The starting design is a nanobody set against Trafficking protein particle complex subunit 5, with all three CDR loops in contact.

Target sequence: MEARFTRGKSALLERALARPRTEVSLSAFALLFSELVQHCQSRVFSVAELQSRLAALGRQVGARVLDALVAREKGARRETKVLGALLFVKGAVWKALFGKEADKLEQANDDARTFYIIEREPLINTYISVPKENSTLNCASFTAGIVEAVLTHSGFPAKVTAHWHKGTTLMIKFEEAVIARDRALEGR

Starting nanobody: QVQLVESGGGLVQPGGSLRLSCAASGFDIRYRVMGWYRQAPGKQRELVARFSVVGDPNYADSVKGRFTISGDNAKNTVYLQMNSLKPEDTAVYYCNARSFLSRSSDDPYSYWGQGTQVTVSS

Structure prediction before any mutation:
Amino acid sequence: MEARFTRGKSALLERALARPRTEVSLSAFALLFSELVQHCQSRVFSVAELQSRLAALGRQVGARVLDALVAREKGARRETKVLGALLFVKGAVWKALFGKEADKLEQANDDARTFYIIEREPLINTYISVPKENSTLNCASFTAGIVEAVLTHSGFPAKVTAHWHKGTTLMIKFEEAVIARDRALEGR
Amino acid sequence: QVQLVESGGGLVQPGGSLRLSCAASGFDIRYRVMGWYRQAPGKQRELVARFSVVGDPNYADSVKGRFTISGDNAKNTVYLQMNSLKPEDTAVYYCNARSFLSRSSDDPYSYWGQGTQVTVSS
């Protein structure tokens, strides 16, 4: 159900991503997000369930976003390092979805495998007349799903969750094997 | 293969300025935590400034507002702009590169340059 529905509703985003060297229009992302929220709201009874469903739909969309970005960046180097994958998300993925780079990338003080992408102002609210608080967290949950799929399908399995801290924050926690591989590339 | 080469040190009067450069080869500075450390005679090496693509630059309290760390990814070079220099800034300044996955500059994947002397004297 979700996969078939998501595929049908994401066609506008996919066409926008197929254009060479162009970012996805914020209006195309906003239309997809609005349709997904509307779809899920009629089928859930809690905010937590809505956000969980949006993250799941984001994971389905994220695989297609990755495919589109790889296709339009012919000859692009595949990332082999954790930080390279994170910079791809901060830059190329964020530009494709929101028309700009994410505001900050940070690393957790107490966990080498945990990183944060921080966005002070979610761009989606500029085009959609919804209360900022509700729209922001729903958008963050959907985006977390997208980023999780992008990282996982790129060979960097991770869990990505949305949080409120200095604005919208995506917490990215890589699997230990990813970190071990990355350390091996630096040393022996 | 990995090499860090510092330059730009010298003798300067109090209140003067210097710009240190650290040219890196054998790795891409975008994928490392780059830092400047200094060691005065008879003292332990101390962090001066640290910077990477994650988070904001970090500075020792004694240099905040006077020193600025920056990078040029195209030249694979890190800079330390030192303004309003004081005699207590006299030291050998070292460039350091370490992994994001390491919490210590003493990590075996940490690299050091040979250092450049900065002398602030009237």

Numbering runs sequentially along each chain, not by an antibody scheme. The structures and outcomes that follow all come from computation, with no experiment behind them.

The binder's Y31, V53 and F100 gather around the target's helical L83. In CDR2, V54 and G55 follow the target strand at L105, while D56 forms a salt bridge with its K104. In CDR3, L101 rests against the target's I179, D182 and R183, and D107 pairs with that arginine. Each round alters the parent, the best design so far.

Is F100L likely to gain or lose affinity for the target? It is predicted to lose a great deal. In the parent, this CDR3 phenylalanine covers the target's L83 and makes a backbone hydrogen bond to its Q107. With leucine, the complex cannot be placed reliably, which suggests that greasiness alone is not enough here.

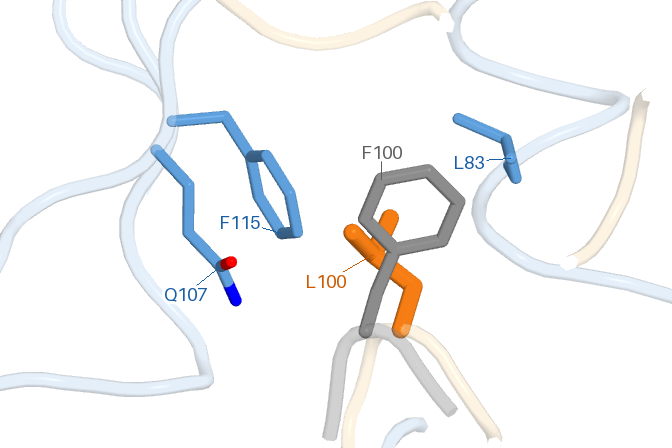
F100L beside the target's L83, Q107 and F115, with the old side chain gray, the new one orange and target residues blue. Each close-up shows one of several predicted models, with close polar atoms joined by dashes; the text goes by what most predictions agree on, which may be fewer bonds.

Is complex formation favoured or disfavoured by N58K+F100V? Neither, by prediction, and the parent stays. Position 58, in CDR2, makes no lasting contact either way. Valine keeps the target's L83 and the Q107 backbone bond and adds F115, although the binder's R103 loses a hydrogen bond to Q107. In this pairing, at least, a ring at 100 is dispensable.

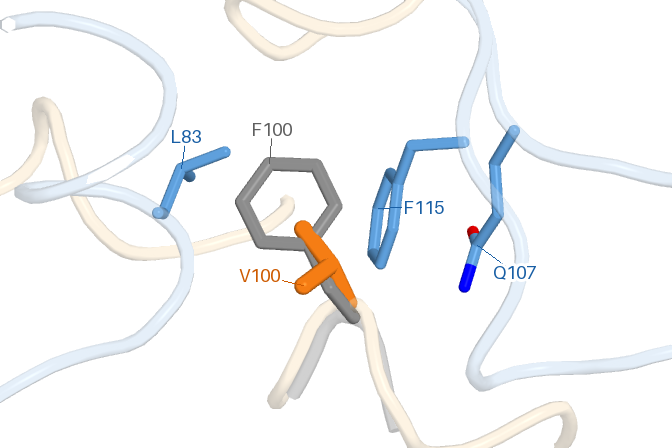
F100V with the target's L83, Q107 and F115.

Is binding lower or higher after Y31I+Y109S? Predicted binding is far lower. The parent's Y31, in CDR1, touches the target's L83, and its Y109, in CDR3, lies against E186 and G187. With both rings removed, no dependable arrangement emerges, and we cannot say which loss matters more.

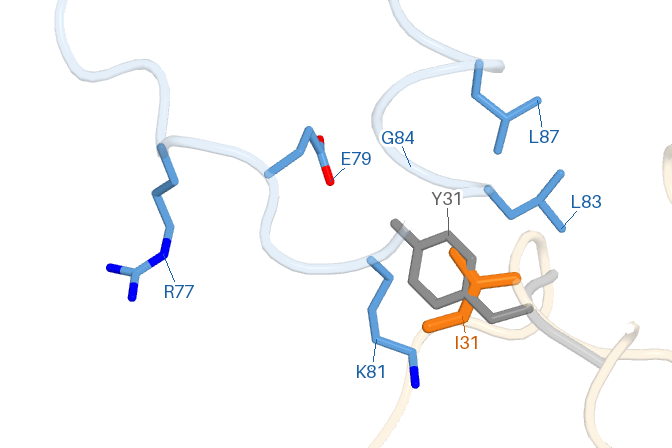
Y31I with the target's E79, K81, L83 and neighbours.

What about D56I: does affinity rise or fall? It is expected to fall sharply. Isoleucine cannot replace the aspartate's salt bridge to the target's K104, and the model finds no convincing fit. Since this replacement comes alone, we can infer that the charge pair probably helps anchor CDR2.

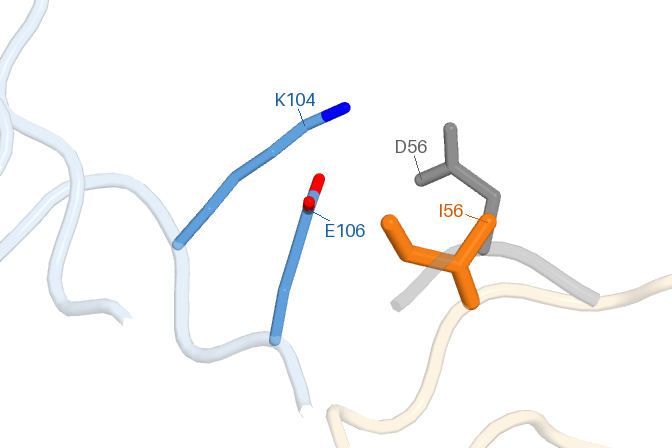
D56I laid onto the parent's pose, near the target's K104 and E106.

Does R32Y+L101F favour or disfavour the complex? The prediction favours it, and this becomes the parent. Position 32, in CDR1, only grazes the target's E186, before and after. F101 keeps leucine's contacts and also reaches the target's V82 and F115, plausibly filling a hydrophobic hollow more fully, though the two replacements share the credit. Elsewhere, the binder's Y31 gains a hydrogen bond to the target's E79, while F100 and R103 lose theirs to Q107.

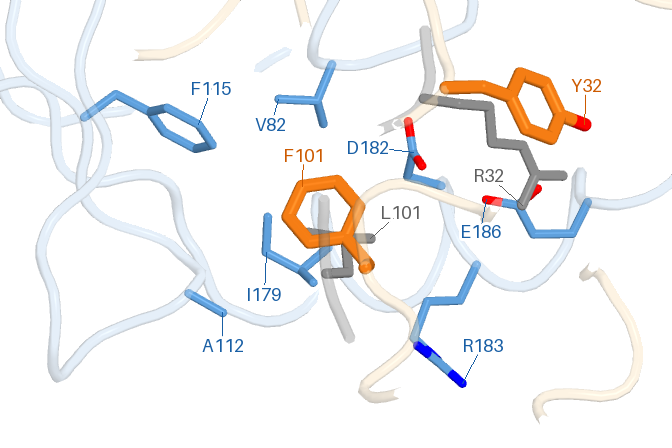
L101F and R32Y with the target's V82, F115, I179, R183 and E186.

Would binding be lower or higher with D56S+F101L? Far lower in the model, which settles on no clear docking. Serine gives up the salt bridge to the target's K104, and leucine removes the ring that reaches V82 and F115. Leucine docks in the starting design, so the missing aspartate is the stronger suspect.

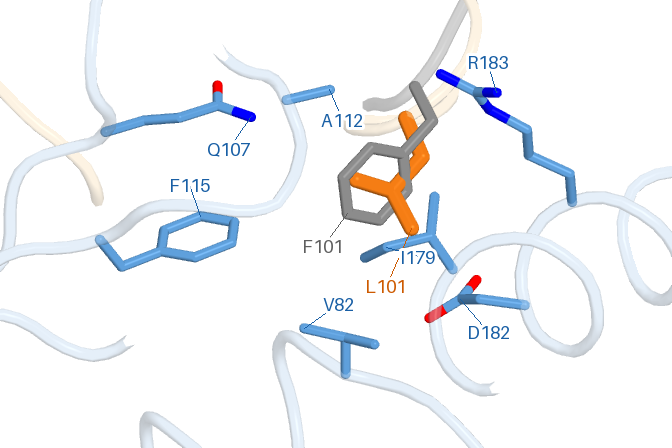
F101L with the target's V82, F115, I179 and R183.

Should V54Y+D56K gain affinity or lose it? The predicted loss is large, with no trustworthy pose. The parent's V54 fits against the target's L105, E106, Q107 and F115, where tyrosine may be too bulky. Lysine at 56 would face the target's K104, turning attraction into repulsion. Either could be responsible.

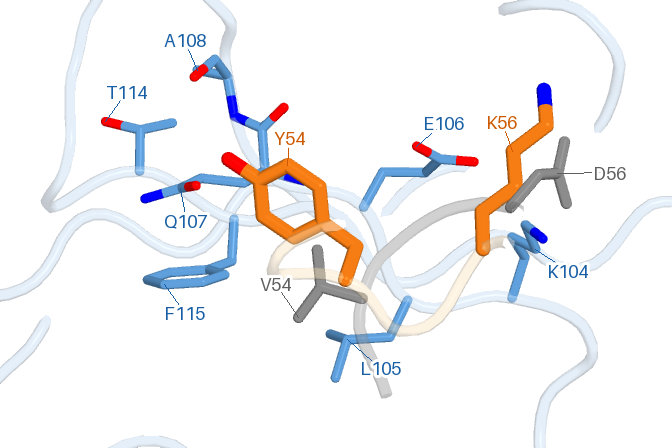
V54Y and D56K laid onto the parent's pose, along the target's K104 to A108.

Is complex formation helped or hindered by D107S+Y109H? It is predicted to be helped, and both CDR3 replacements carry forward. In this parent D107 no longer has a steady partner, and serine just brushes the target's E186. Histidine keeps tyrosine's contacts with E186 and G187. Removing an unpaired negative charge near a glutamate may help, but the contacts show no clear gain, and the binder's Y31 even leaves the target's L83.

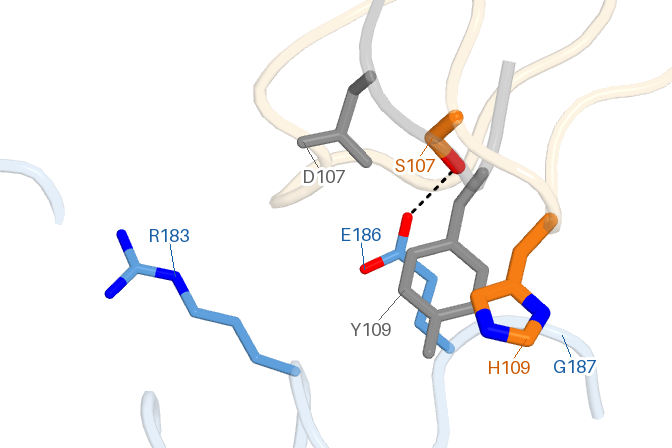
Y109H and D107S near the target's R183, E186 and G187.

Is binding lower or higher after S102A? Higher, by computation, so it joins the parent. This CDR3 serine scarcely meets the target's E186, and alanine has no regular contact, so the benefit is probably indirect. The binder's Y31 shifts from the target's L87 to K81 and L83, and S99 regains a hydrogen bond to E186, while H109 loses its contacts.

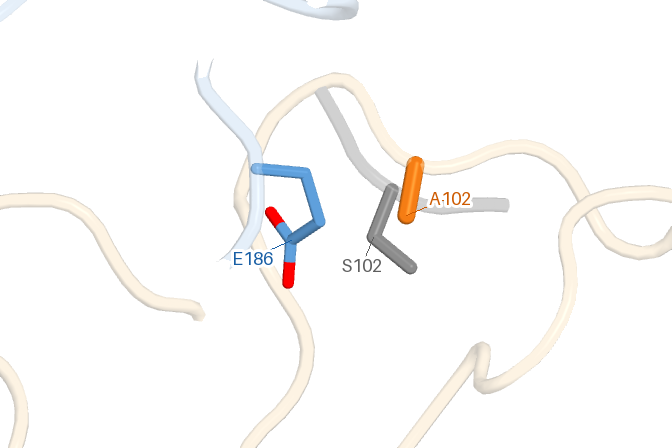
S102A near the target's E186.

Is F100I+S107D likely to gain or lose affinity? A heavy loss is predicted. Isoleucine touches the target's L83, Q107 and F115 just as phenylalanine does, and D107 recovers its salt bridge with R183. The binder's S99 loses some contact with the target's E186, but the contacts hardly explain so large a drop.

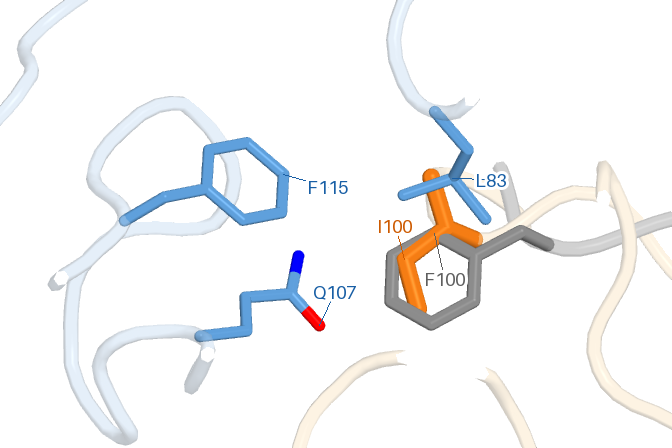
F100I, made alongside S107D, with the target's L83, Q107 and F115.

And is the complex favoured or disfavoured by F100I alone? Strongly disfavoured in the model, so isoleucine is enough to cause such a drop. It keeps the target's L83 and F115 but loses Q107, and the binder's Y31 loses its bond to E79. Since valine is tolerated alongside N58K in an earlier parent, exact shape and context seem to matter more than size.

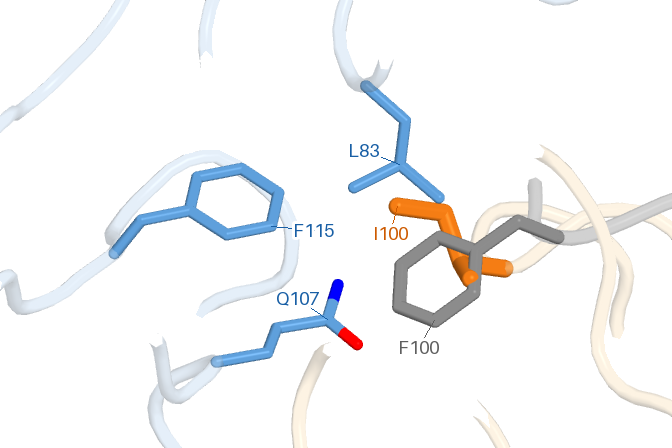
F100I alone with the target's L83, Q107 and F115.

Does V54H+D106Q leave binding lower or higher? Much lower, the prediction says, and no credible complex forms. The parent's D106, in CDR3, only skims the target's R183, whereas V54 sits close against the strand from L105 to Q107. Crowding by another ring at 54 is a reasonable guess, though the lost charge may contribute.

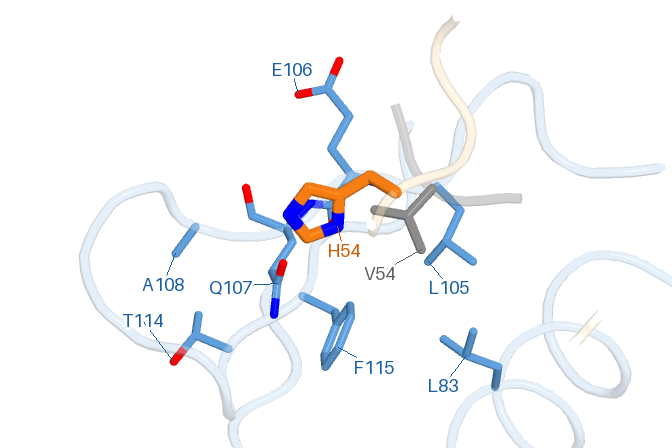
V54H laid onto the parent's pose, beside the target's L105, E106 and Q107.

Do we expect Y32L+D56G to gain or lose affinity? A steep loss is predicted, with the binder's placement left uncertain. The parent's Y32 now hydrogen-bonds to the target's E186, which a leucine side chain cannot do, and glycine abandons the salt bridge to K104. Both polar links go together, so their costs cannot be separated.

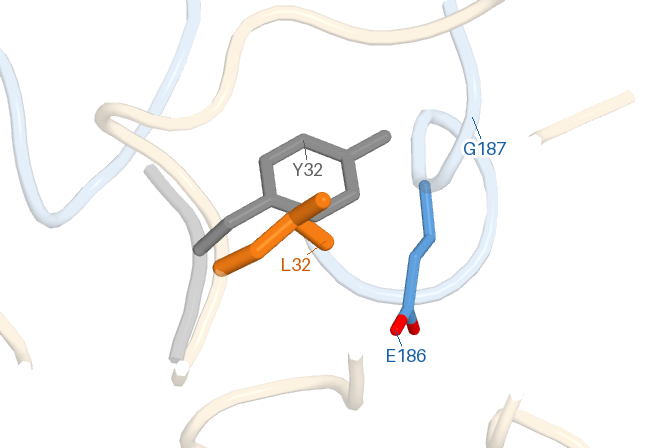
Y32L near the target's E186 and G187.

Is complex formation favoured or disfavoured by S107D+Y111G? Disfavoured in the prediction, though less severely. Serine at 107 has no steady contact, while aspartate here lands near the target's E186, like charge against like. Glycine also removes Y111's faint touch on E186 from the end of CDR3. Repulsion is plausible, but it is not isolated.

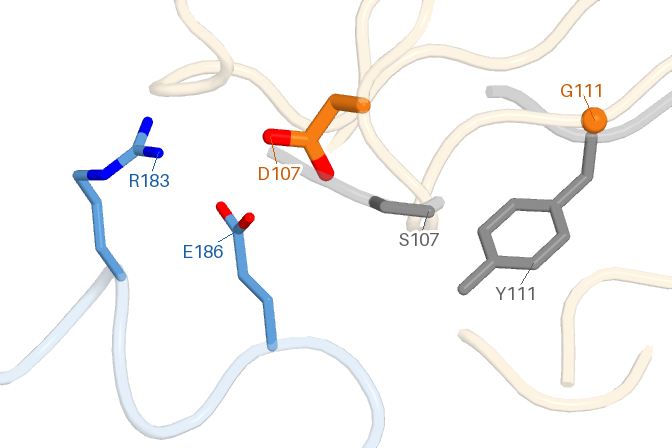
S107D and Y111G near the target's R183 and E186.

Is binding lower or higher after Y31M+F101Y? Computed binding is far lower. Methionine keeps the target's K81 and L83 but loses G84 and the E79 hydrogen bond. Tyrosine at 101 hydrogen-bonds to the target's D182, yet leaves V82 and F115 and loses the backbone bond to R183. Its hydroxyl may draw the ring out of the hollow, though both replacements shed contacts.

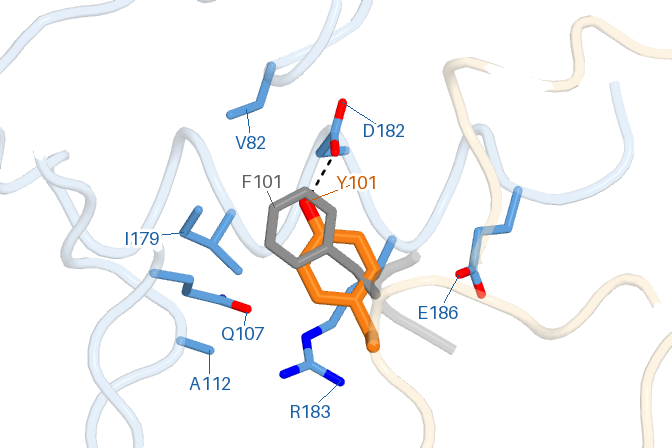
F101Y with the target's V82, I179, D182, R183 and E186.

Would Y31P+R103M gain or lose affinity? It is predicted to lose a lot, and no pose can be trusted. Methionine would relieve the like-charge meeting of CDR3's R103 with the target's R183. But proline removes tyrosine's bond to E79 and its broad contact with K81, L83 and G84, and may distort CDR1.

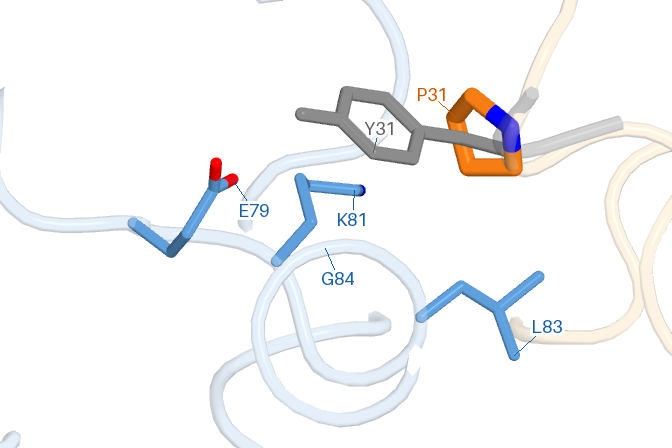
Y31P laid onto the parent's pose, by the target's E79, K81, L83 and G84.

Does Y31F+V53S favour or disfavour the complex? The model strongly disfavours it. Phenylalanine keeps the target's K81, L83 and G84 but lacks the hydroxyl for E79. Serine still meets the target's L87, offering that leucine a smaller, polar partner in place of valine. Either subtle loss could account for the result.

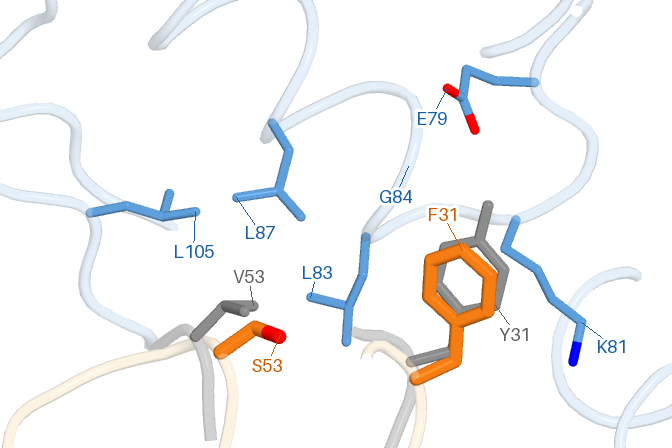
Y31F and V53S with the target's E79, K81, L83, G84 and L87.

The best design overall is therefore the parent made in round nine, carrying R32Y+L101F+S102A+D107S+Y109H. It is predicted to bind far better than the start, with a confidently modelled interface.

Final nanobody: QVQLVESGGGLVQPGGSLRLSCAASGFDIRYYVMGWYRQAPGKQRELVARFSVVGDPNYADSVKGRFTISGDNAKNTVYLQMNSLKPEDTAVYYCNARSFFARSSDSPHSYWGQGTQVTVSS

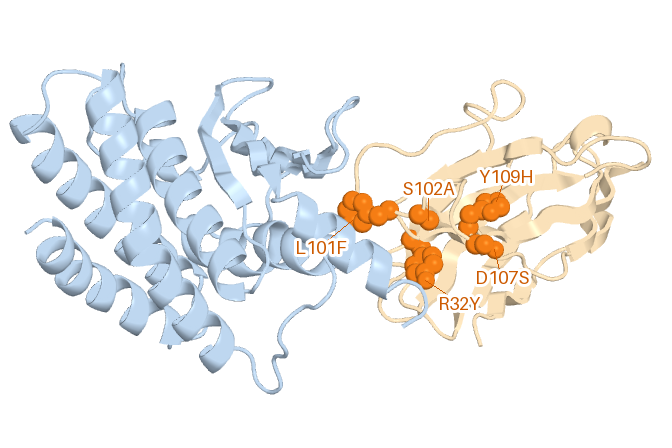
The whole final complex, with the target pale blue, the binder pale orange and side chains that differ from the start as orange spheres.

So what does this target want? The predictions favour a hydrophobic centre, with the binder's F100 over the target's L83 and F115, and its F101 reaching V82, F115 and I179. Around that centre they favour polar partners: the binder's D56 for the target's K104, Y31 for E79, and Y32 and S99 for E186. Compact valines at 53 and 54 suit the target's L87 and its strand, where the binder's G55 pairs backbone to backbone with L105. Alanine at 102 appears to help indirectly.

The clearest things to avoid are leucine or isoleucine at 100 and loss of the aspartate at 56. On evidence from paired replacements only, the predictions also discourage replacing Y31, a serine at 53, a ring at 54, a hydroxyl on the ring at 101, and restoring aspartate at 107.